Client: The target is a glyoxalase family protein from Limimaricola, possibly just one domain of it. The site spans a helix, nearby strands and several loops, and the binder is a nanobody.

Target sequence: MPVPIFRIFDEALARSFYIDFLGFRVKWEHRFAPGRPLYAEIARGGAVLHLTGHNGDASPGAAAYLPVEGLSAFRDALHAKRNPNARPDIETRPWGDEMIVIDPFSNRLRFCEER

Starting nanobody: QVQLVESGGGSVQAGGSLRLSCAASGSISSFNNMGWYRQAPGKQRELVAAIVNGGFILYADFVKGRFTISRDNAKNTVYLQMNSLKPEDTAVYYCKALKIDLDGPDGYSEYWGQGTQVTVSS

Co-folded model of the target and the binder:
Amino acid sequence: MPVPIFRIFDEALARSFYIDFLGFRVKWEHRFAPGRPLYAEIARGGAVLHLTGHNGDASPGAAAYLPVEGLSAFRDALHAKRNPNARPDIETRPWGDEMIVIDPFSNRLRFCEER
Amino acid sequence: QVQLVESGGGSVQAGGSLRLSCAASGSISSFNNMGWYRQAPGKQRELVAAIVNGGFILYADFVKGRFTISRDNAKNTVYLQMNSLKPEDTAVYYCKALKIDLDGPDGYSEYWGQGTQVTVSS
Repeated sequence: MPVPIFRIFDEALARSFYIDFLGFRVKWEHRFAPGRPLYAEIARGGAVLHLTGHNGDASPGAAAYLPVEGLSAFRDALHAKRNPNARPDIETRPWGDEMIVIDPFSNRLRFCEER
Repeated sequence: QVQLVESGGGSVQAGGSLRLSCAASGSISSFNNMGWYRQAPGKQRELVAAIVNGGFILYADFVKGRFTISRDNAKNTVYLQMNSLKPEDTAVYYCKALKIDLDGPDGYSEYWGQGTQVTVSS
């Protein structure tokens, strides 16, 4: 199963967005030496991502297509966090319902509940 | 050459309010992220609040609804409204801007202001 690798530029913003807002959990974290950029695996449900602060591991502005179940419940959970500028919505596509969320670094998460 | 200048710091009593401003020398719509960080003596710099891609707003947990970040593109300024201040909020507050620059060797540029002192007394 491929695991997308997303470039990040600010570890605090990444944690606030992926962990605190989206509800991903940190599976493991790694630094090659103290002070070196973070490399982490995060997961939520069946979705697994890697986040990298290392130049060259990934281009900024990547996208990942993330099949999910319970997309409406997920959207509702995000809306319930009462962040007035963080109300992503679901759009109908020929292949299913899709919610696109853009992270602080222009990476796109395309959460899709397929029909 | 981008310059960020903070203002609005000062001393207040606990429970008081301050409004910090960060004026940019260029259009703030060109930045992917703008935000506020703080550093108290002997501590590491920490996120307070940020406006990121698409106008999405992130707050640190310790804010607990007391602070509000906003921006005014016409004035090229980002604000931090700080209410219900506590002595624990005493720190130097820094404005940060980040621009993703795919043509650059590191893929991004970041800019920091000089900082503005906030002191909250009991």

Consultant: Numbering runs sequentially along each chain, with no antibody scheme. The structures and outcomes here are computed predictions, plausible but never verified by measurement.

Client: The starting design is our running best. With the binder edits N53->D/L98->I/D106->T, is it predicted to hold onto the target as well as before?

Consultant: No, it is predicted to hold on less well. In CDR2, N53 hydrogen-bonds to the backbone of target D103 and rests against target P104, whereas D53 only grazes target S106. Aspartate lacks asparagine's side-chain donor, which may explain the lost bond. In CDR3, I98 still meets target F9, and T106 keeps the backbone bond to target R7.

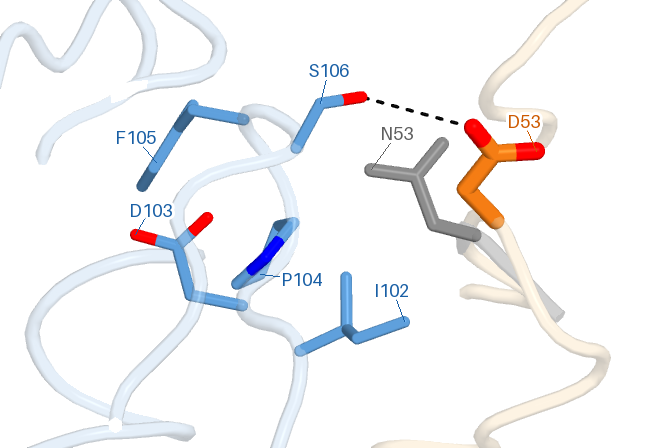
Binder edit N53->D near target D103, P104 and S106, with the old side chain gray, the new one orange and target residues blue. In every panel, a dashed line is a polar contact in that particular model; some don't hold up in repeat predictions, and the text doesn't count them.

Client: How does N33->P/L102->P alter the way the binder recognises the target?

Consultant: Predicted recognition worsens. In CDR1, P33 still lies against target L13 and P104 but cannot donate the hydrogen bond that N33 makes to the P104 backbone. In CDR3, P102 loses the leucine's contact with target P60. Several CDR2 contacts also disappear, so the rigid prolines may be shifting the loops.

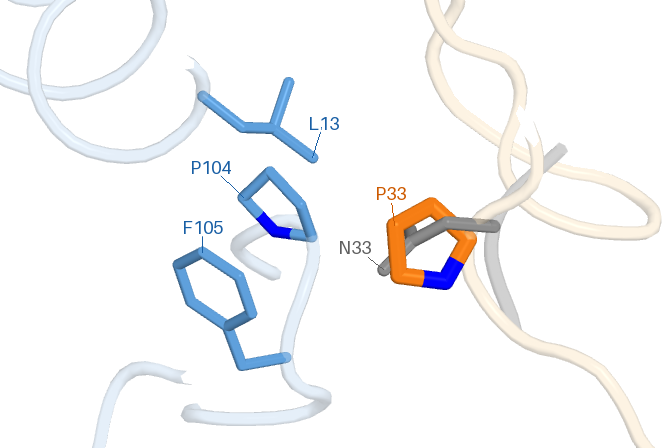
Binder edit N33->P beside target L13, P104 and F105.

Client: Claim: the L58->R/I100->Q/Y108->G candidate is a better binder than the running best. Agree or disagree?

Consultant: Disagree; it is predicted to bind far worse, with no reliable placement on the target. Before the edits, L58 covers target S16 and F17, I100 meets target F9, P60 and F105, and Y108 leans on F9. Trading all that for a charge, a polar amide and a glycine probably removes too much nonpolar surface, though no single edit can be blamed.

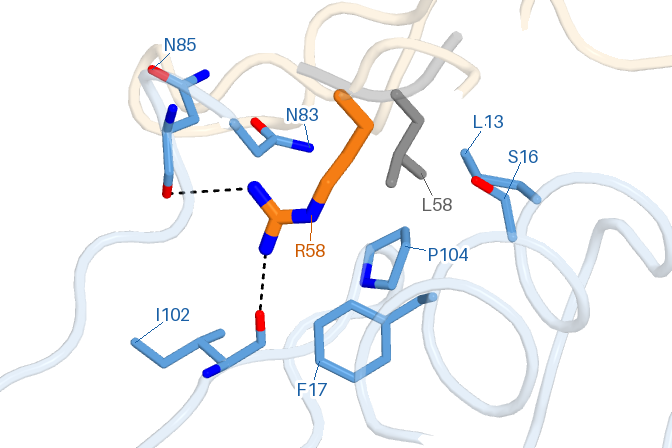
Binder edit L58->R with target L13, S16 and F17.

Client: Does V52->L/F56->I do anything to binding at all?

Consultant: Yes, it strengthens predicted binding. Both edits are in CDR2. The longer L52 keeps target P104 and exchanges target L13 for F17. The smaller I56 keeps target F21 and A86 but releases F17 and N85. Binder L58 now reaches F21 too, although N53 loses its bond to target D103. The aliphatic pair may fit these aromatic rings better, and this becomes the running best.

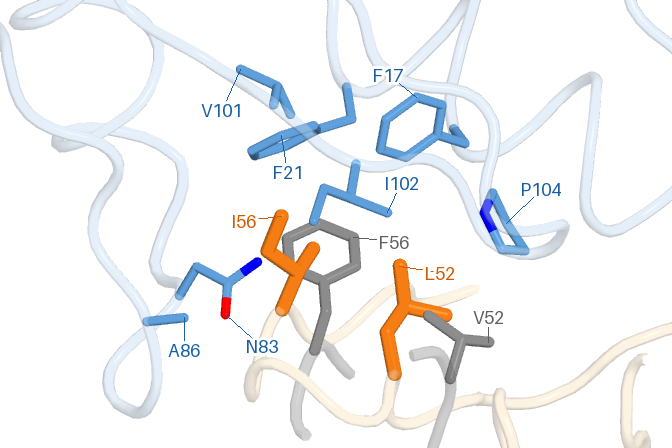
Binder edits V52->L/F56->I among target F17, F21, A86 and P104.

Client: Is binding to the target diminished in the N33->A/L52->D/I100->V candidate?

Consultant: Yes, predicted binding is diminished. A33 gives up the bond to the target P104 backbone, while V100 keeps the isoleucine's partners. D52 no longer nestles against target F17 and P104, and merely skims target I102, D103 and P104. A carboxylate in that greasy spot is my main suspect. A new salt bridge from binder D106 to target R7 does not rescue the candidate.

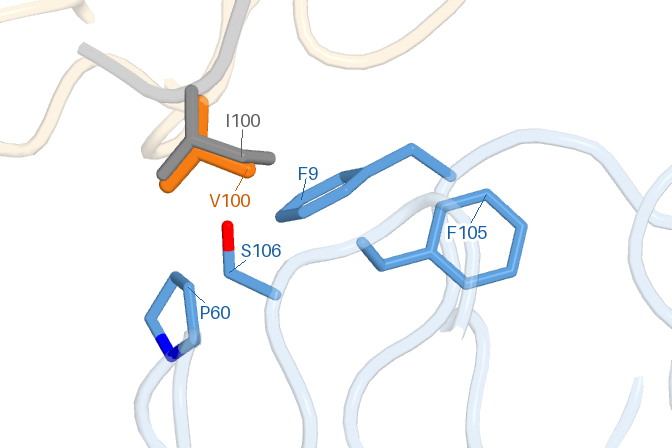
Binder edit I100->V with target F9, P60 and F105.

Client: With I57->T/I100->V, does the binder still hold onto the target as well as before?

Consultant: Yes, and the prediction is even better. In CDR2, T57 keeps the backbone hydrogen bond to target N83 and adds a side-chain bond to it, while losing contact with target N85. V100 stays against target P60 and F105 but slips off F9. A hydroxyl plausibly suits the asparagine, but the edits arrive together and share the credit. Both enter the running best.

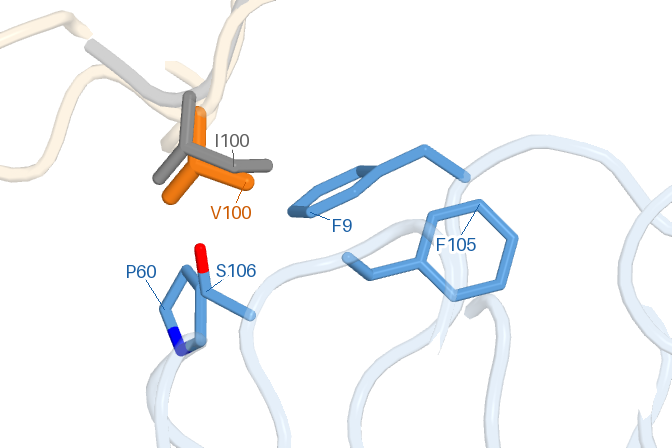
Binder edit I100->V near target F9, P60 and F105.

Client: What does L52->Q/G54->S do to recognition of the target?

Consultant: It worsens in the prediction. Q52 keeps target P104 and gains a hydrogen bond to the backbone of target I102, but lets go of target F17. S54, like the glycine, only brushes target N85 and A86. The new bond apparently cannot replace leucine's nonpolar contact, which fits the result with aspartate at 52.

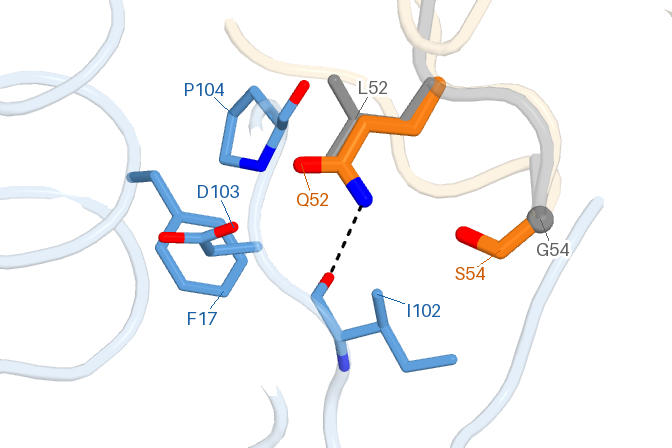
Binder edits L52->Q/G54->S with target F17, I102 and P104.

Client: Claim: N33->I/L98->M/D106->E improves on the running best. Do you agree?

Consultant: I disagree; it is expected to bind worse. I33 swaps the hydrogen bond to target P104 for nonpolar contact with it and with target L13. M98 adds target F9 to F105, and E106 forms a salt bridge and a backbone bond with target R7. Those look like gains, so the contacts do not clearly explain the decline.

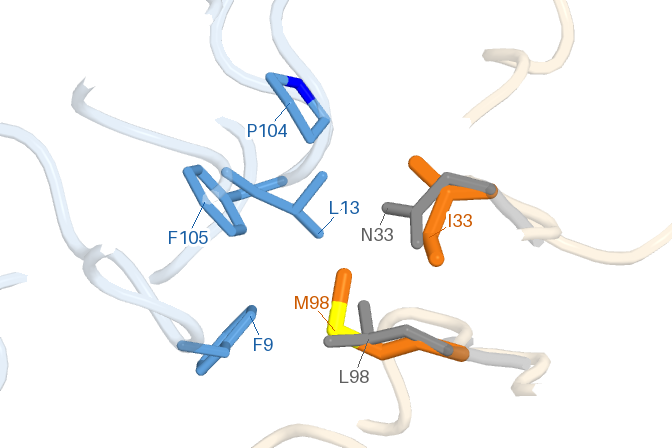
Binder edits N33->I/L98->M near target F9, L13, P104 and F105.

Client: Does L52->V/I56->F have any effect on binding?

Consultant: Yes, it greatly weakens predicted binding. This restores the starting pair. V52 touches target P104 but falls short of F17, while F56 spreads over target F17, F21 and A86. Binder L98 also loses target F105. The phenylalanine touches more residues, yet the comparison again favors leucine at 52 together with isoleucine at 56.

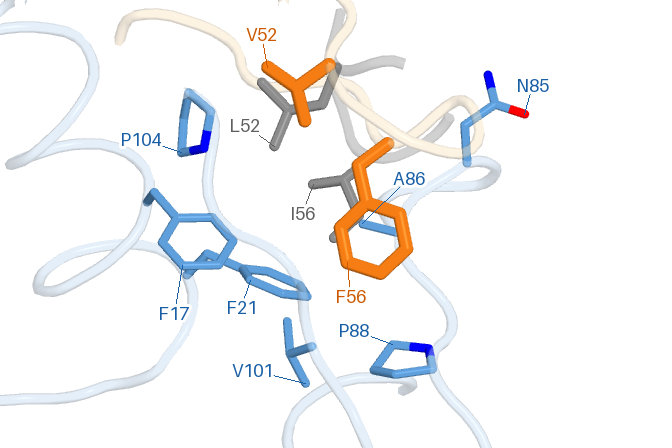
Binder edits L52->V/I56->F with target F17, F21, A86 and P104.

Client: Is binding diminished by L52->P/G55->L/L102->A?

Consultant: Yes, sharply, according to the prediction. P52 retains target P104 but loses F17, and the short A102 leaves target P60. L55 gains a backbone-to-backbone bond with target A86, but elsewhere binder N33 loses its bond to P104 and framework L47 loses target L13. Adding a proline and removing a glycine may distort CDR2, on top of the lost leucine contacts.

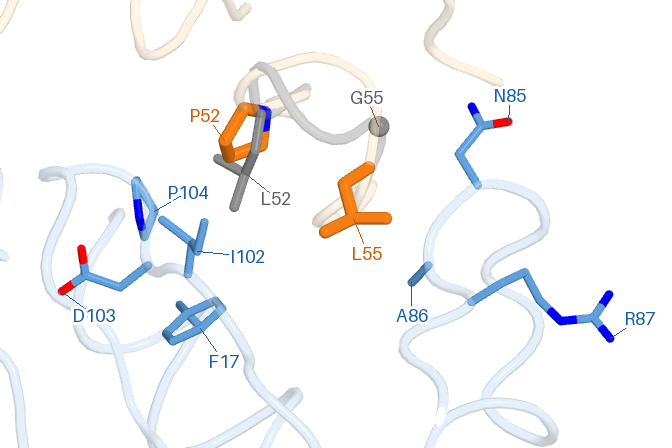
Binder edits L52->P/G55->L near target F17, A86 and P104.

Client: Does the T57->V/Y108->N candidate hold on as well as before?

Consultant: Yes, about as well in the prediction, so the running best stays. V57 keeps the backbone bond to target N83 and replaces the hydroxyl's bond with simple contact. N108 touches target F9 as the tyrosine does, and binder V100 regains F9. Neither the hydroxyl at 57 nor the ring at 108 seems essential, unless their effects offset each other.

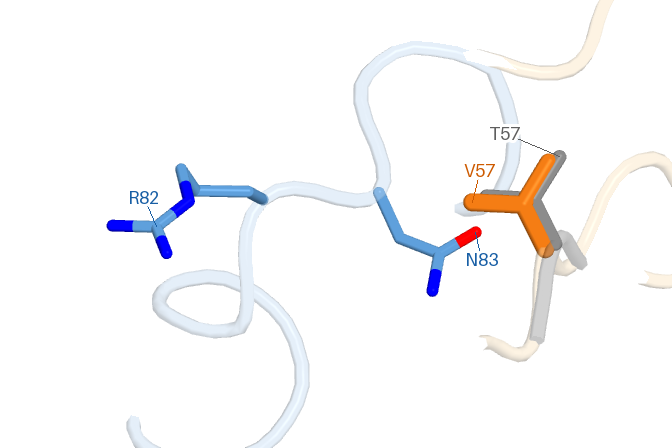
Binder edit T57->V beside target R82 and N83.

Client: How does N33->A/G104->A/Y108->A change recognition?

Consultant: Predicted recognition improves, and all these edits enter the running best. A33 drops the bond to target P104, leaving only a light touch there and on target L13. Binder position 104 has no lasting contact either way, and A108 still meets target F9. Binder D106 gains a salt bridge to target R7. CDR3 may be settling more favorably, but no edit is isolated. Since A33 and V100 are now both accepted, D52 looks the likelier culprit in their earlier combination.

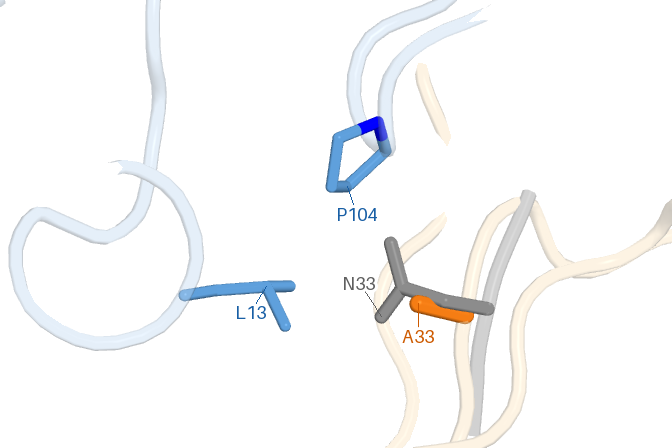
Binder edit N33->A beside target L13 and P104.

Client: Claim: N32->F/L58->I gives a better binder than the running best. Agree or disagree?

Consultant: Disagree; predicted binding is far worse. In CDR1, F32 rests on target S106 but cannot make the asparagine's hydrogen bond to it. I58 keeps target S16 and F17 and loses F21, perhaps because isoleucine branches closer to the backbone. CDR3 suffers too, as V100 leaves target F105 and L102 leaves target P60.

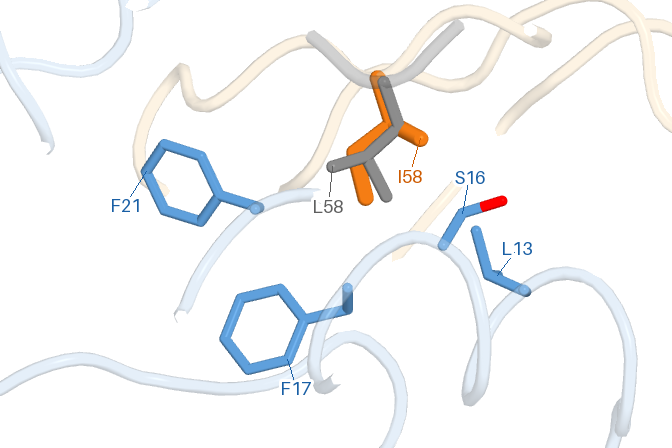
Binder edit L58->I with target S16, F17 and F21.

Client: Does G55->E/L58->Y do anything to binding?

Consultant: Yes, it weakens predicted binding by a large margin. E55 remains at the fringe of target N83, N85 and A86, as the glycine does. Y58 keeps target S16 and hydrogen-bonds to target D20, but abandons F17 and F21. The salt bridge from binder D106 to target R7 also goes. Covering those aromatic rings probably matters more than the new polar bond.

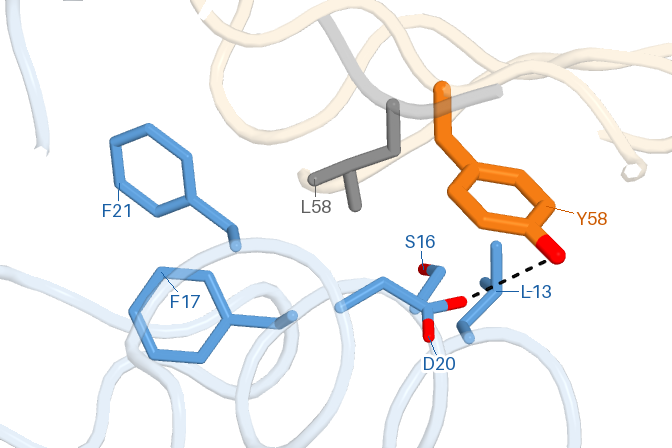
Binder edit L58->Y with target S16, F17, D20 and F21.

Client: Is binding diminished in the I56->F/L98->W candidate?

Consultant: Yes, it is predicted to fall steeply. F56 adds target F17 to F21 and A86, and W98 keeps target F9 and F105. Their neighbours lose out, however: binder L52 loses F17, L58 loses F21 and V100 loses F105. The large rings appear to crowd out side chains that already fit.

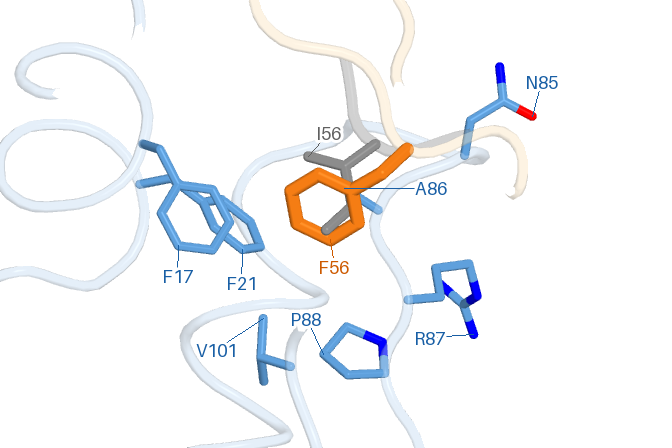
Binder edit I56->F among target F17, F21 and A86.

Client: With G55->Y/L98->F, does the binder hold on as well as before?

Consultant: No, it is expected to hold on less well. Y55 makes fuller contact with target A86, F98 keeps target F9 and F105, and binder N32 gains a bond to the target P104 backbone. These contacts do not explain the drop. Glycine's backbone freedom may matter at 55, or leucine's shape at 98.

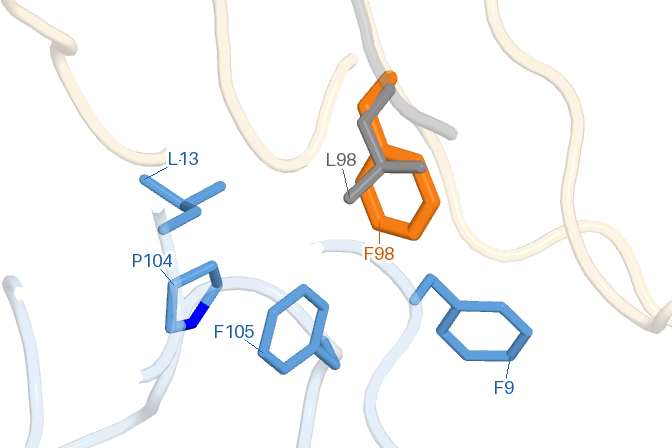
Binder edit L98->F near target F9 and F105.

Client: How does D106->S/A108->W alter recognition?

Consultant: Predicted recognition worsens. S106 keeps the backbone bond to target R7 but, being uncharged, loses the salt bridge. W108 meets target F9 just as alanine does, gaining no new partner for its bulk. Binder P105 also loses its backbone bond to target N55, suggesting that this stretch of CDR3 shifts.

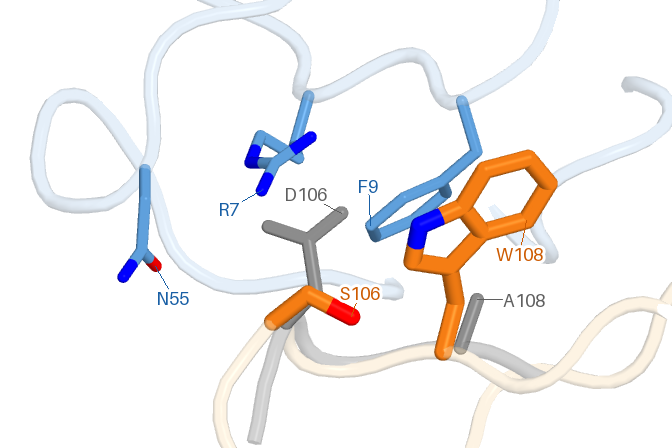
Binder edits D106->S/A108->W with target R7, F9 and N55.

Client: Which design is best overall?

Consultant: The one carrying N33->A/V52->L/F56->I/I57->T/I100->V/G104->A/Y108->A. It is predicted to bind far better than the start, with a confidently modelled interface.

Final nanobody: QVQLVESGGGSVQAGGSLRLSCAASGSISSFNAMGWYRQAPGKQRELVAAILNGGITLYADFVKGRFTISRDNAKNTVYLQMNSLKPEDTAVYYCKALKVDLDAPDGASEYWGQGTQVTVSS

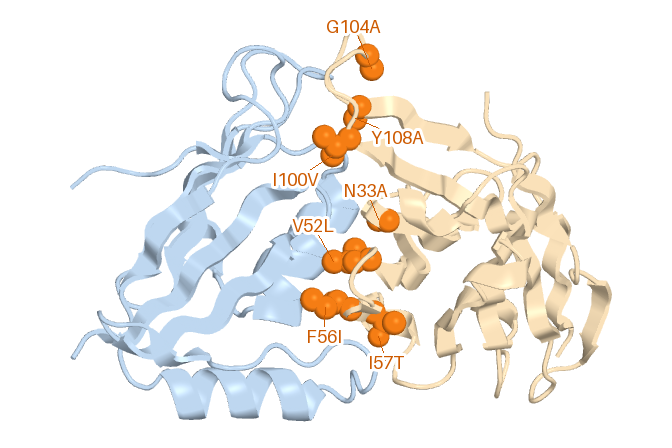
The final complex, with the target pale blue, the binder pale orange and side chains that differ from the start as orange spheres.

Client: What does this target want from a binder?

Consultant: The predictions favor medium-sized aliphatic side chains over its nonpolar patches. In CDR2, binder L52, I56 and L58 together cover target F17, F21 and P104. In CDR3, L98, V100 and L102 cover target F9, F105 and P60. Alanine is enough at binder 33 and 108.

Around these patches, the favored design pairs binder D106 with target R7, N32 with target S106, and T57 with target N83, where valine also seems acceptable. Binder Y37 and K96 engage target D10, and L47 covers target A12 and L13, though none of those binder positions is varied.

The predictions discourage polar or shorter residues at binder 52, large rings at 56 and 98, replacing L58 or G55, and proline at 33, 52 or 102. Those lessons come from combined edits, so each is an inference. Added hydrogen bonds or bulk tend not to pay when the existing nonpolar fit is lost.